A nanobody against a trypanosomatid acyl carrier protein

The binder covers a largely helical surface of acyl carrier protein from Trypanosomatidae, where acidic side chains surround a hydrophobic patch. All structures and binding outcomes here are computed, not measured.

Target sequence: GSHMNDVLTRVLEVVKNFEKVDASKVTPESHFVKDLGLNALDVVEVVFAIEQEFILDIPDHDAEKIQSIPDAVEYIAQNPMAK

Starting nanobody: QVQLQESGGGLVQAGGSLRLSCAASGNISGIRVMGWYRQAPGKERELVASIVGSNLTVYADSVKGRFTISRDNAKNTVYLQMNSLKPEDTAVYYCAAAKKGYKYYIRKLTDKTAYWGQGTQVTVSS

This is the structural model for those sequences.
Amino acid sequence: GSHMNDVLTRVLEVVKNFEKVDASKVTPESHFVKDLGLNALDVVEVVFAIEQEFILDIPDHDAEKIQSIPDAVEYIAQNPMAK
Amino acid sequence: QVQLQESGGGLVQAGGSLRLSCAASGNISGIRVMGWYRQAPGKERELVASIVGSNLTVYADSVKGRFTISRDNAKNTVYLQMNSLKPEDTAVYYCAAAKKGYKYYIRKLTDKTAYWGQGTQVTVSS
Repeated sequence: GSHMNDVLTRVLEVVKNFEKVDASKVTPESHFVKDLGLNALDVVEVVFAIEQEFILDIPDHDAEKIQSIPDAVEYIAQNPMAK
Repeated sequence: QVQLQESGGGLVQAGGSLRLSCAASGNISGIRVMGWYRQAPGKERELVASIVGSNLTVYADSVKGRFTISRDNAKNTVYLQMNSLKPEDTAVYYCAAAKKGYKYYIRKLTDKTAYWGQGTQVTVSS
């Protein structure tokens, strides 16, 4: 519903605003490495920026599993502490 | 305010090792990122290695495999073990700490987003 759409919109905005990302290539299905060409440090930075947008402290082992926009949206949407 | 005290810099021959320490004191509650940045003459300051949260470590590509960052949470101290040093590693090494509650990138900490140490010189001779 609207909660899922809000999460997706905000995640897309964070990813599109990341300096090394070509915003025109970003889709709701984008993989950070495979589709957006990000390296390992870039992925950590993007996940950290998502964390900051939603005011979360994402545990290391969960953060390591976030490799795509769908991964981020799923994690954030199911997290009751987000927003 | 947070105070950062660096130690361990110096002169070393290529292939050698150094260990840097950075102790944090003062109002250290809420530190989310703590790590090492370096600035060589004529270059911009760059990330070397950082710890994010409790155990997530990140490294610049140029030092990966040669440098190891670690933390002693009881002492609020981070360490940088620098092995296989090269002349290109010559720089002033700064410790930095950033609190949660601000928006920043780990690679782009500033005086506004982070607390900085005074820096320690590392010089690697050929």

Numbering runs sequentially along each chain, with no antibody scheme. The target's patch comprises L41, V44 and F48, with D42, E45, E51, E53, D57 and D60 around it. Each trial changes the incumbent, the best design so far, and is compared with it.

Trial 1 changes R to H at position 32 (CDR1) and Y to T at position 104 (CDR3). Much weaker binding is computed. In the incumbent, both residues rest against the target's F48. R32 also forms salt bridges to target E51 and D57, which a short, mostly neutral histidine is unlikely to keep. The variant has no reliable pose.

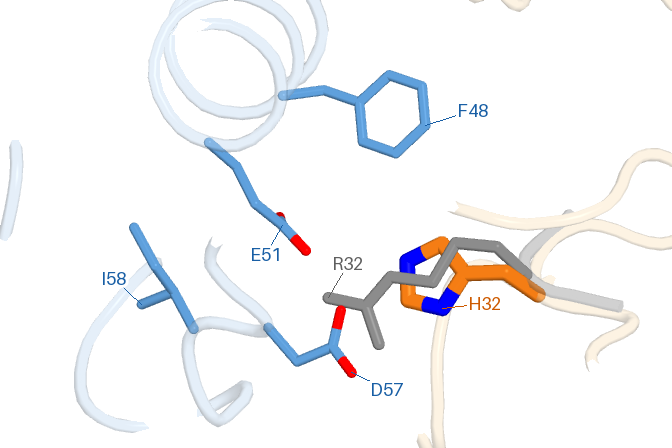
R to H at 32, overlaid on the earlier pose near target F48, E51, D57 and I58, with the old side chain gray, the new orange and target residues blue. In every panel, a dashed line is a polar contact in that particular model; the text follows the consensus of the predictions, so the two can differ.

Trial 2, N to H at position 55 (CDR2) with Y to N at 104, behaves in prediction as a badly compromised binder. N55 has a backbone hydrogen bond to target D60, and Y104 has one to target Q52. The variant cannot be placed with confidence, so their fate is unknown.

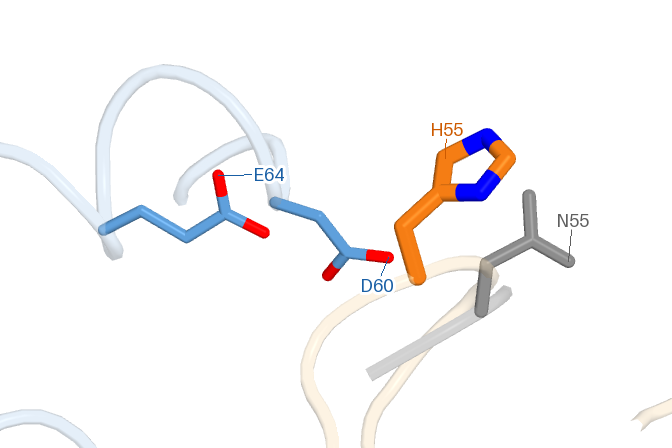
N to H at 55, with target D60 and E64.

Trial 3, Y to P at 104 with Y to F at 105, is predicted to be far weaker than the incumbent. Y105 lies against target F18 and E45. Phenylalanine keeps that ring, whereas proline removes its neighbor's ring and constrains the backbone, plausibly the greater disturbance. No dependable pose emerges.

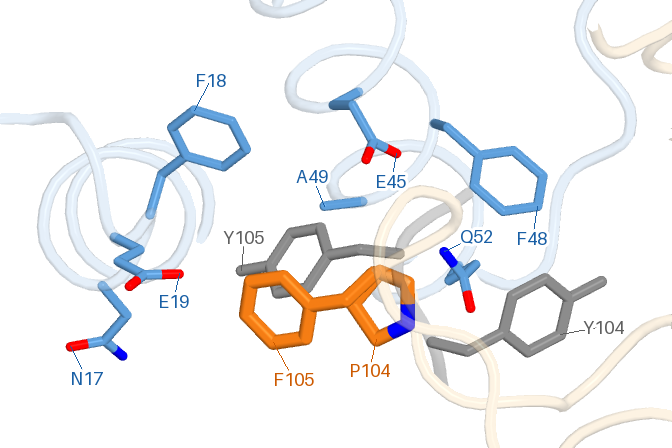
Y to P at 104 and Y to F at 105, overlaid on the earlier pose near target F18, E45, F48 and Q52.

Trial 4 combines R to L at 32 with Y to N at 104, and computed binding falls sharply. Leucine could still lean on target F48 but has no charge for the acids beside it, while asparagine offers little hydrophobic surface. The binder's placement is uncertain.

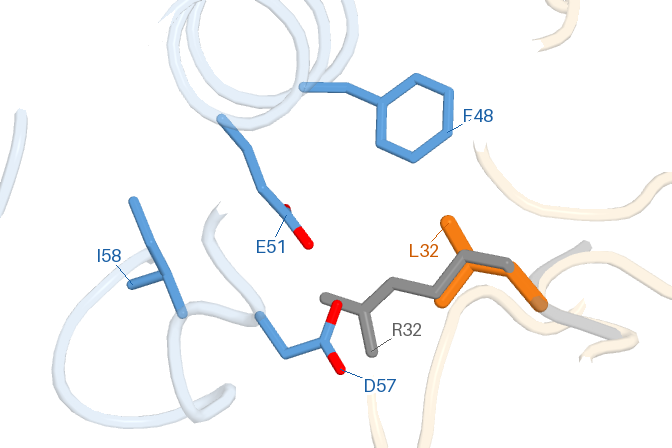
R to L at 32, overlaid on the earlier pose near target F48, E51 and D57.

Trial 5, R to S at 32 with Y to N at 102 (CDR3), is modelled as a severely compromised binder, without a trustworthy pose. Y102 only grazes target Q52, so losing the arginine's reach and charge seems the likelier cause, though neither change is tested alone.

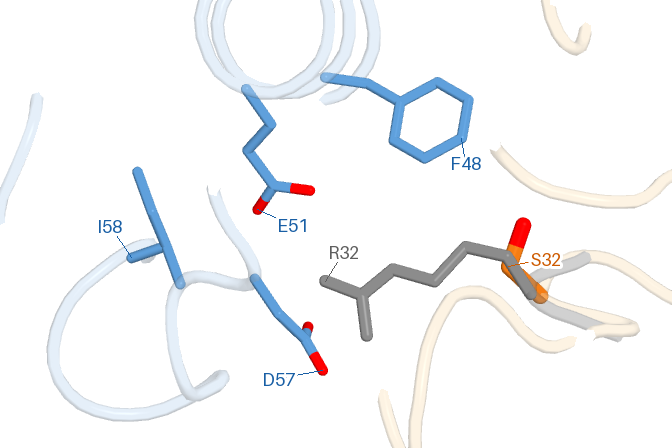
R to S at 32, with target F48, E51 and D57.

Trial 6, S to T at 54 (CDR2) with Y to N at 104, is predicted to bind far more weakly. S54 hydrogen-bonds to target D60, and threonine retains a hydroxyl. Suspicion therefore falls on the lost tyrosine, although there is no settled pose to inspect.

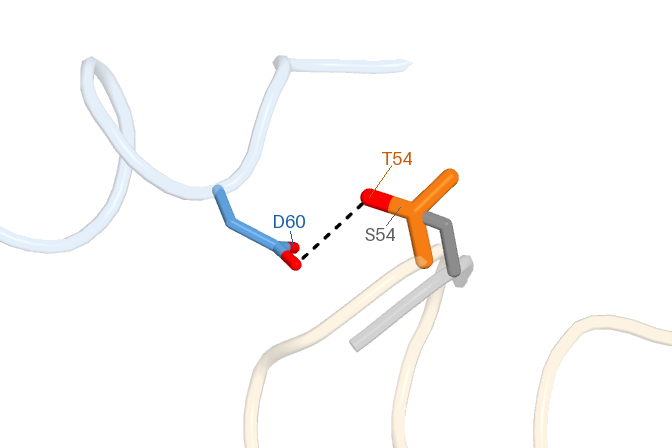
S to T at 54, with target D60.

Trial 7 changes V to W at 33 (CDR1) and K to H at 103 (CDR3). Much weaker binding is computed, and the pose is unresolved. Tryptophan may crowd the place where V33 meets target F48, and histidine probably gives up the salt bridge from K103 to target E53.

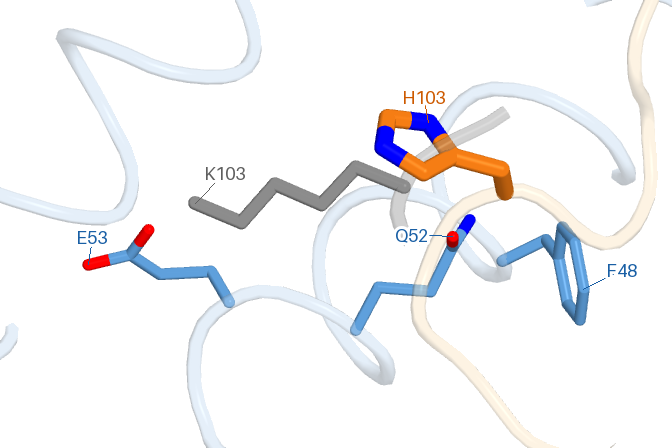
K to H at 103, overlaid on the earlier pose near target F48, Q52 and E53.

Trial 8, R to Y at 32 with Y to N at 104, behaves in the model as a greatly impaired binder. A ring at 32 might stack on target F48 but cannot replace the salt bridges, and the ring at 104 is gone. No convincing arrangement appears.

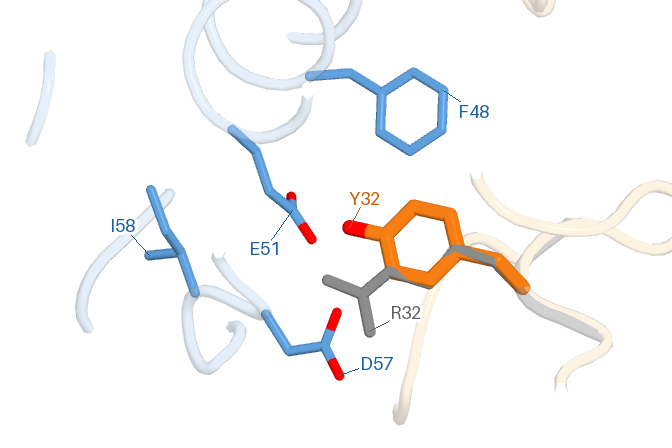
R to Y at 32, overlaid on the earlier pose near target F48, E51 and D57.

Trial 9, V to F at 52 (CDR2) with Y to H at 104, is expected to be far weaker than the incumbent and yields no reliable pose. Both original residues touch target F48. Phenylalanine may be too bulky for valine's space, and histidine, though aromatic, is smaller and more polar than tyrosine.

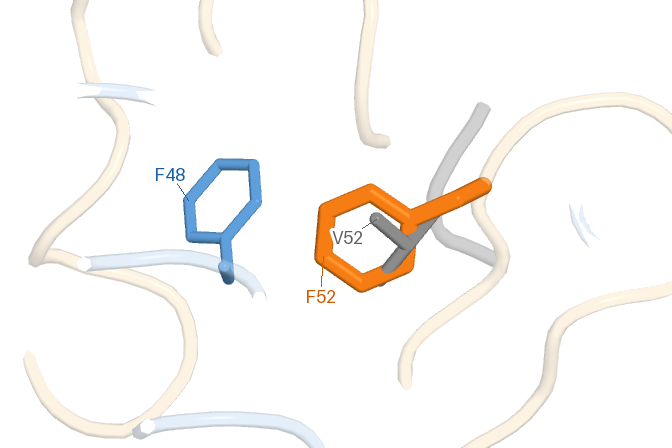
V to F at 52, overlaid on the earlier pose near target F48.

Trial 10 changes S to E at 54 and Y to S at 105. Much tighter binding is computed, and both changes carry forward. Where Y105 lay against target F18 and E45, S105 hydrogen-bonds to E45, so a small polar residue may suit this acidic edge. E54, however, trades a hydrogen bond to target D60 for a nearby like charge, which should repel. The contacts do not fully explain the gain, and neither change can be credited alone.

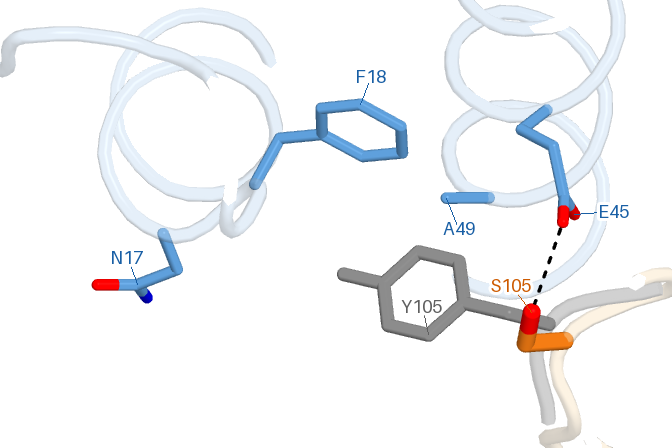
Y to S at 105, with target N17, F18, E45 and A49.

Trial 11, V to S at 58 (CDR2) with Y to L at 104, behaves in prediction as a much poorer binder than the new incumbent. V58 covers target L41 and V44, a job ill suited to polar serine. Leucine is hydrophobic but lacks tyrosine's flat face for target F48. The pose is indeterminate.

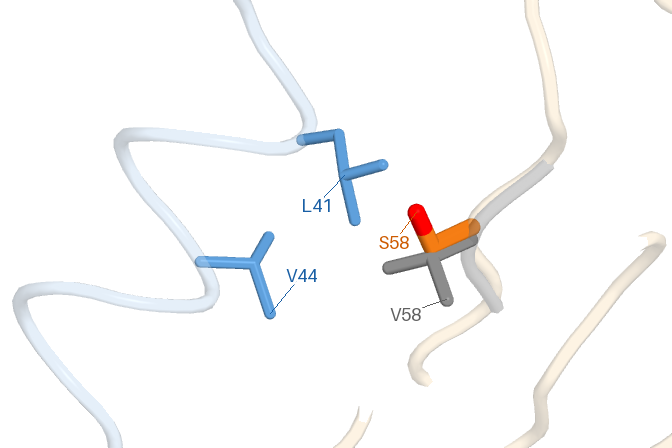
V to S at 58, overlaid on the earlier pose near target L41 and V44.

Trial 12, S to A at 105 with R to N at 107 (CDR3), is predicted to be far weaker, with no credible placement. R107 lies along target L41 and forms salt bridges to target D42 and E45. Asparagine lacks that length and charge, and alanine removes the hydroxyl that also engages E45.

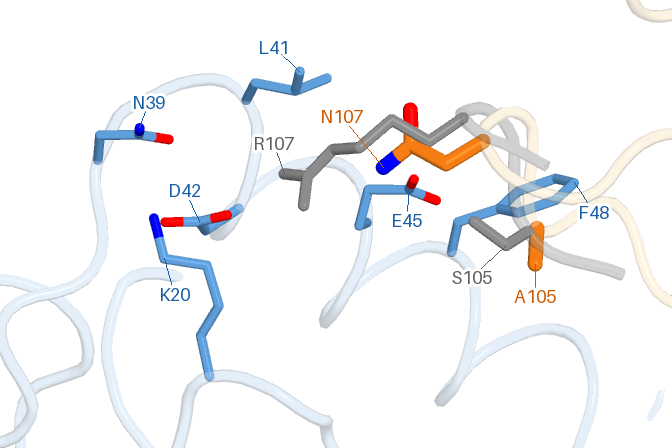
R to N at 107 and S to A at 105, overlaid on the earlier pose near target L41, D42 and E45.

Trial 13 pairs K to S at 103 with Y to G at 104, and computed binding drops steeply. The incumbent's K103 touches target Q52 and pairs with target E53. Its charge disappears along with the ring against target F48, and glycine may loosen the loop. No firm pose results.

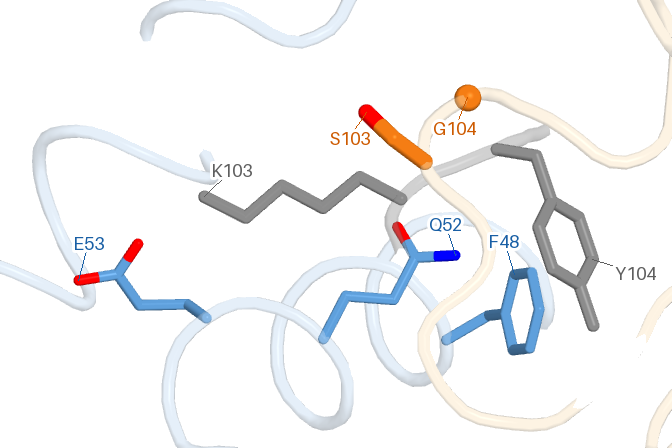
K to S at 103 and Y to G at 104, with target F48, Q52 and E53.

Trial 14, K to A at 103 with Y to G at 104, is modelled as a heavily compromised binder, again without a secure pose. Alanine, like serine, cannot form the salt bridge to target E53, but the shared glycine obscures how much that matters.

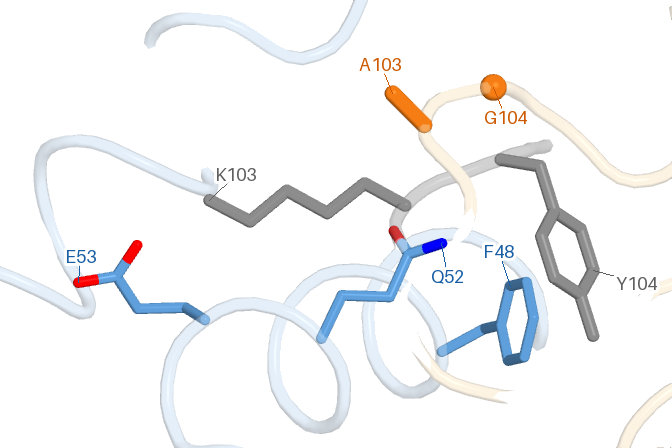
K to A at 103 and Y to G at 104, with target F48, Q52 and E53.

Trial 15, G to L at 53 (CDR2) with Y to P at 104, is predicted to be far weaker than the incumbent. The binder shifts. G53 only skims target D60, whereas L53 presses on target V44, F48, D60 and E64. P104 merely brushes the target, losing the tyrosine's packing and backbone bond. R32 gains a salt bridge to target D60, but V33 leaves target F48. New contacts need not compensate for those displaced.

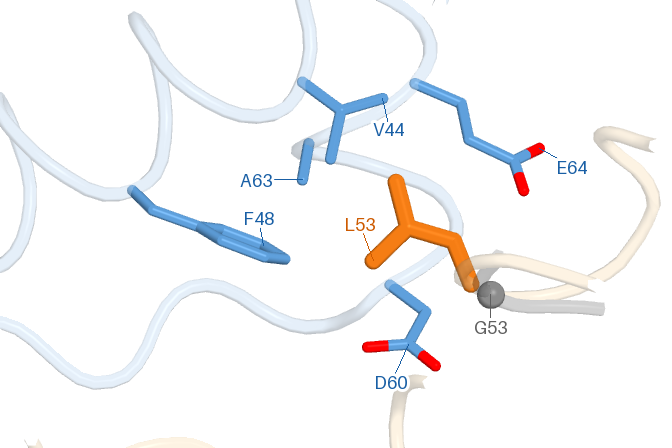
G to L at 53, with the old binder overlaid on the new pose near target V44, F48, D60 and E64.

Trial 16 changes Y to G at 59 (CDR2) and S to T at 105. Tighter binding is computed, and both changes are kept. Position 59 hardly reaches target L41 before or after, and T105 has only a glancing contact with target E45 in place of serine's hydrogen bond. Binder K103 also stops packing on target Q52, and binder K108 loses its salt bridge to target E19. These contacts do not explain the improvement.

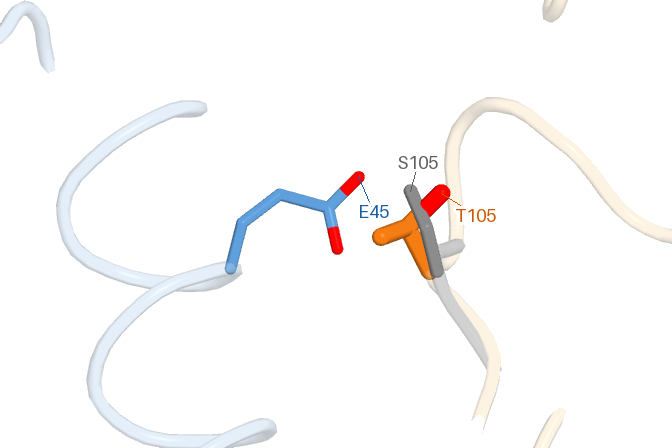
S to T at 105, with target E45.

The best design overall carries E54, G59 and T105. It has a confidently modelled interface and is predicted to bind far better than the start.

Final sequence: QVQLQESGGGLVQAGGSLRLSCAASGNISGIRVMGWYRQAPGKERELVASIVGENLTVGADSVKGRFTISRDNAKNTVYLQMNSLKPEDTAVYYCAAAKKGYKYTIRKLTDKTAYWGQGTQVTVSS

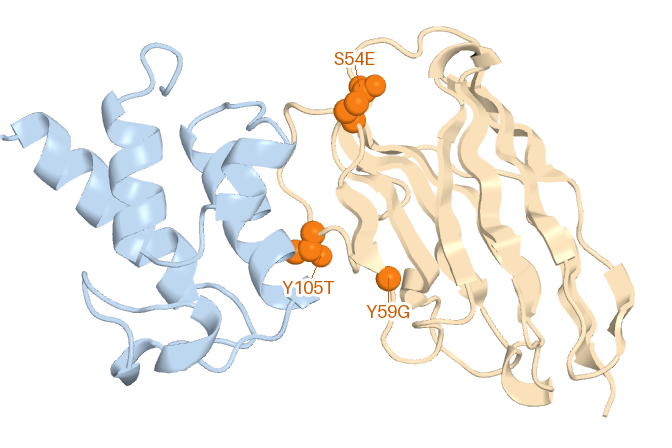
The final complex, with the target pale blue, the binder pale orange and side chains that differ from the start as orange spheres.

The predictions favor hydrophobic cover for the target's patch. Binder V33, V52, Y104 and I106 surround target F48, while binder L47, L56 and V58 cover target L41 and V44. Every variant replacing Y104 fares much worse, although it is never changed alone.

Around the patch, they favor long, positive side chains: binder R32 for target E51, K100 for D57, K103 for E53, and R107 for D42 and E45. Backbone hydrogen bonds tie binder positions 55 and 56 to target D60, 102 and 104 to target Q52, and 106 and 107 to target E45.

With the caution that all changes come in pairs, the predictions favor a small hydroxyl-bearing residue at binder position 105 and tolerate glutamate at 54 and glycine at 59. They argue against losing the tyrosine at 104, removing positive charge at 32, 103 or 107, making 58 polar, or adding bulk at 33, 52 or 53.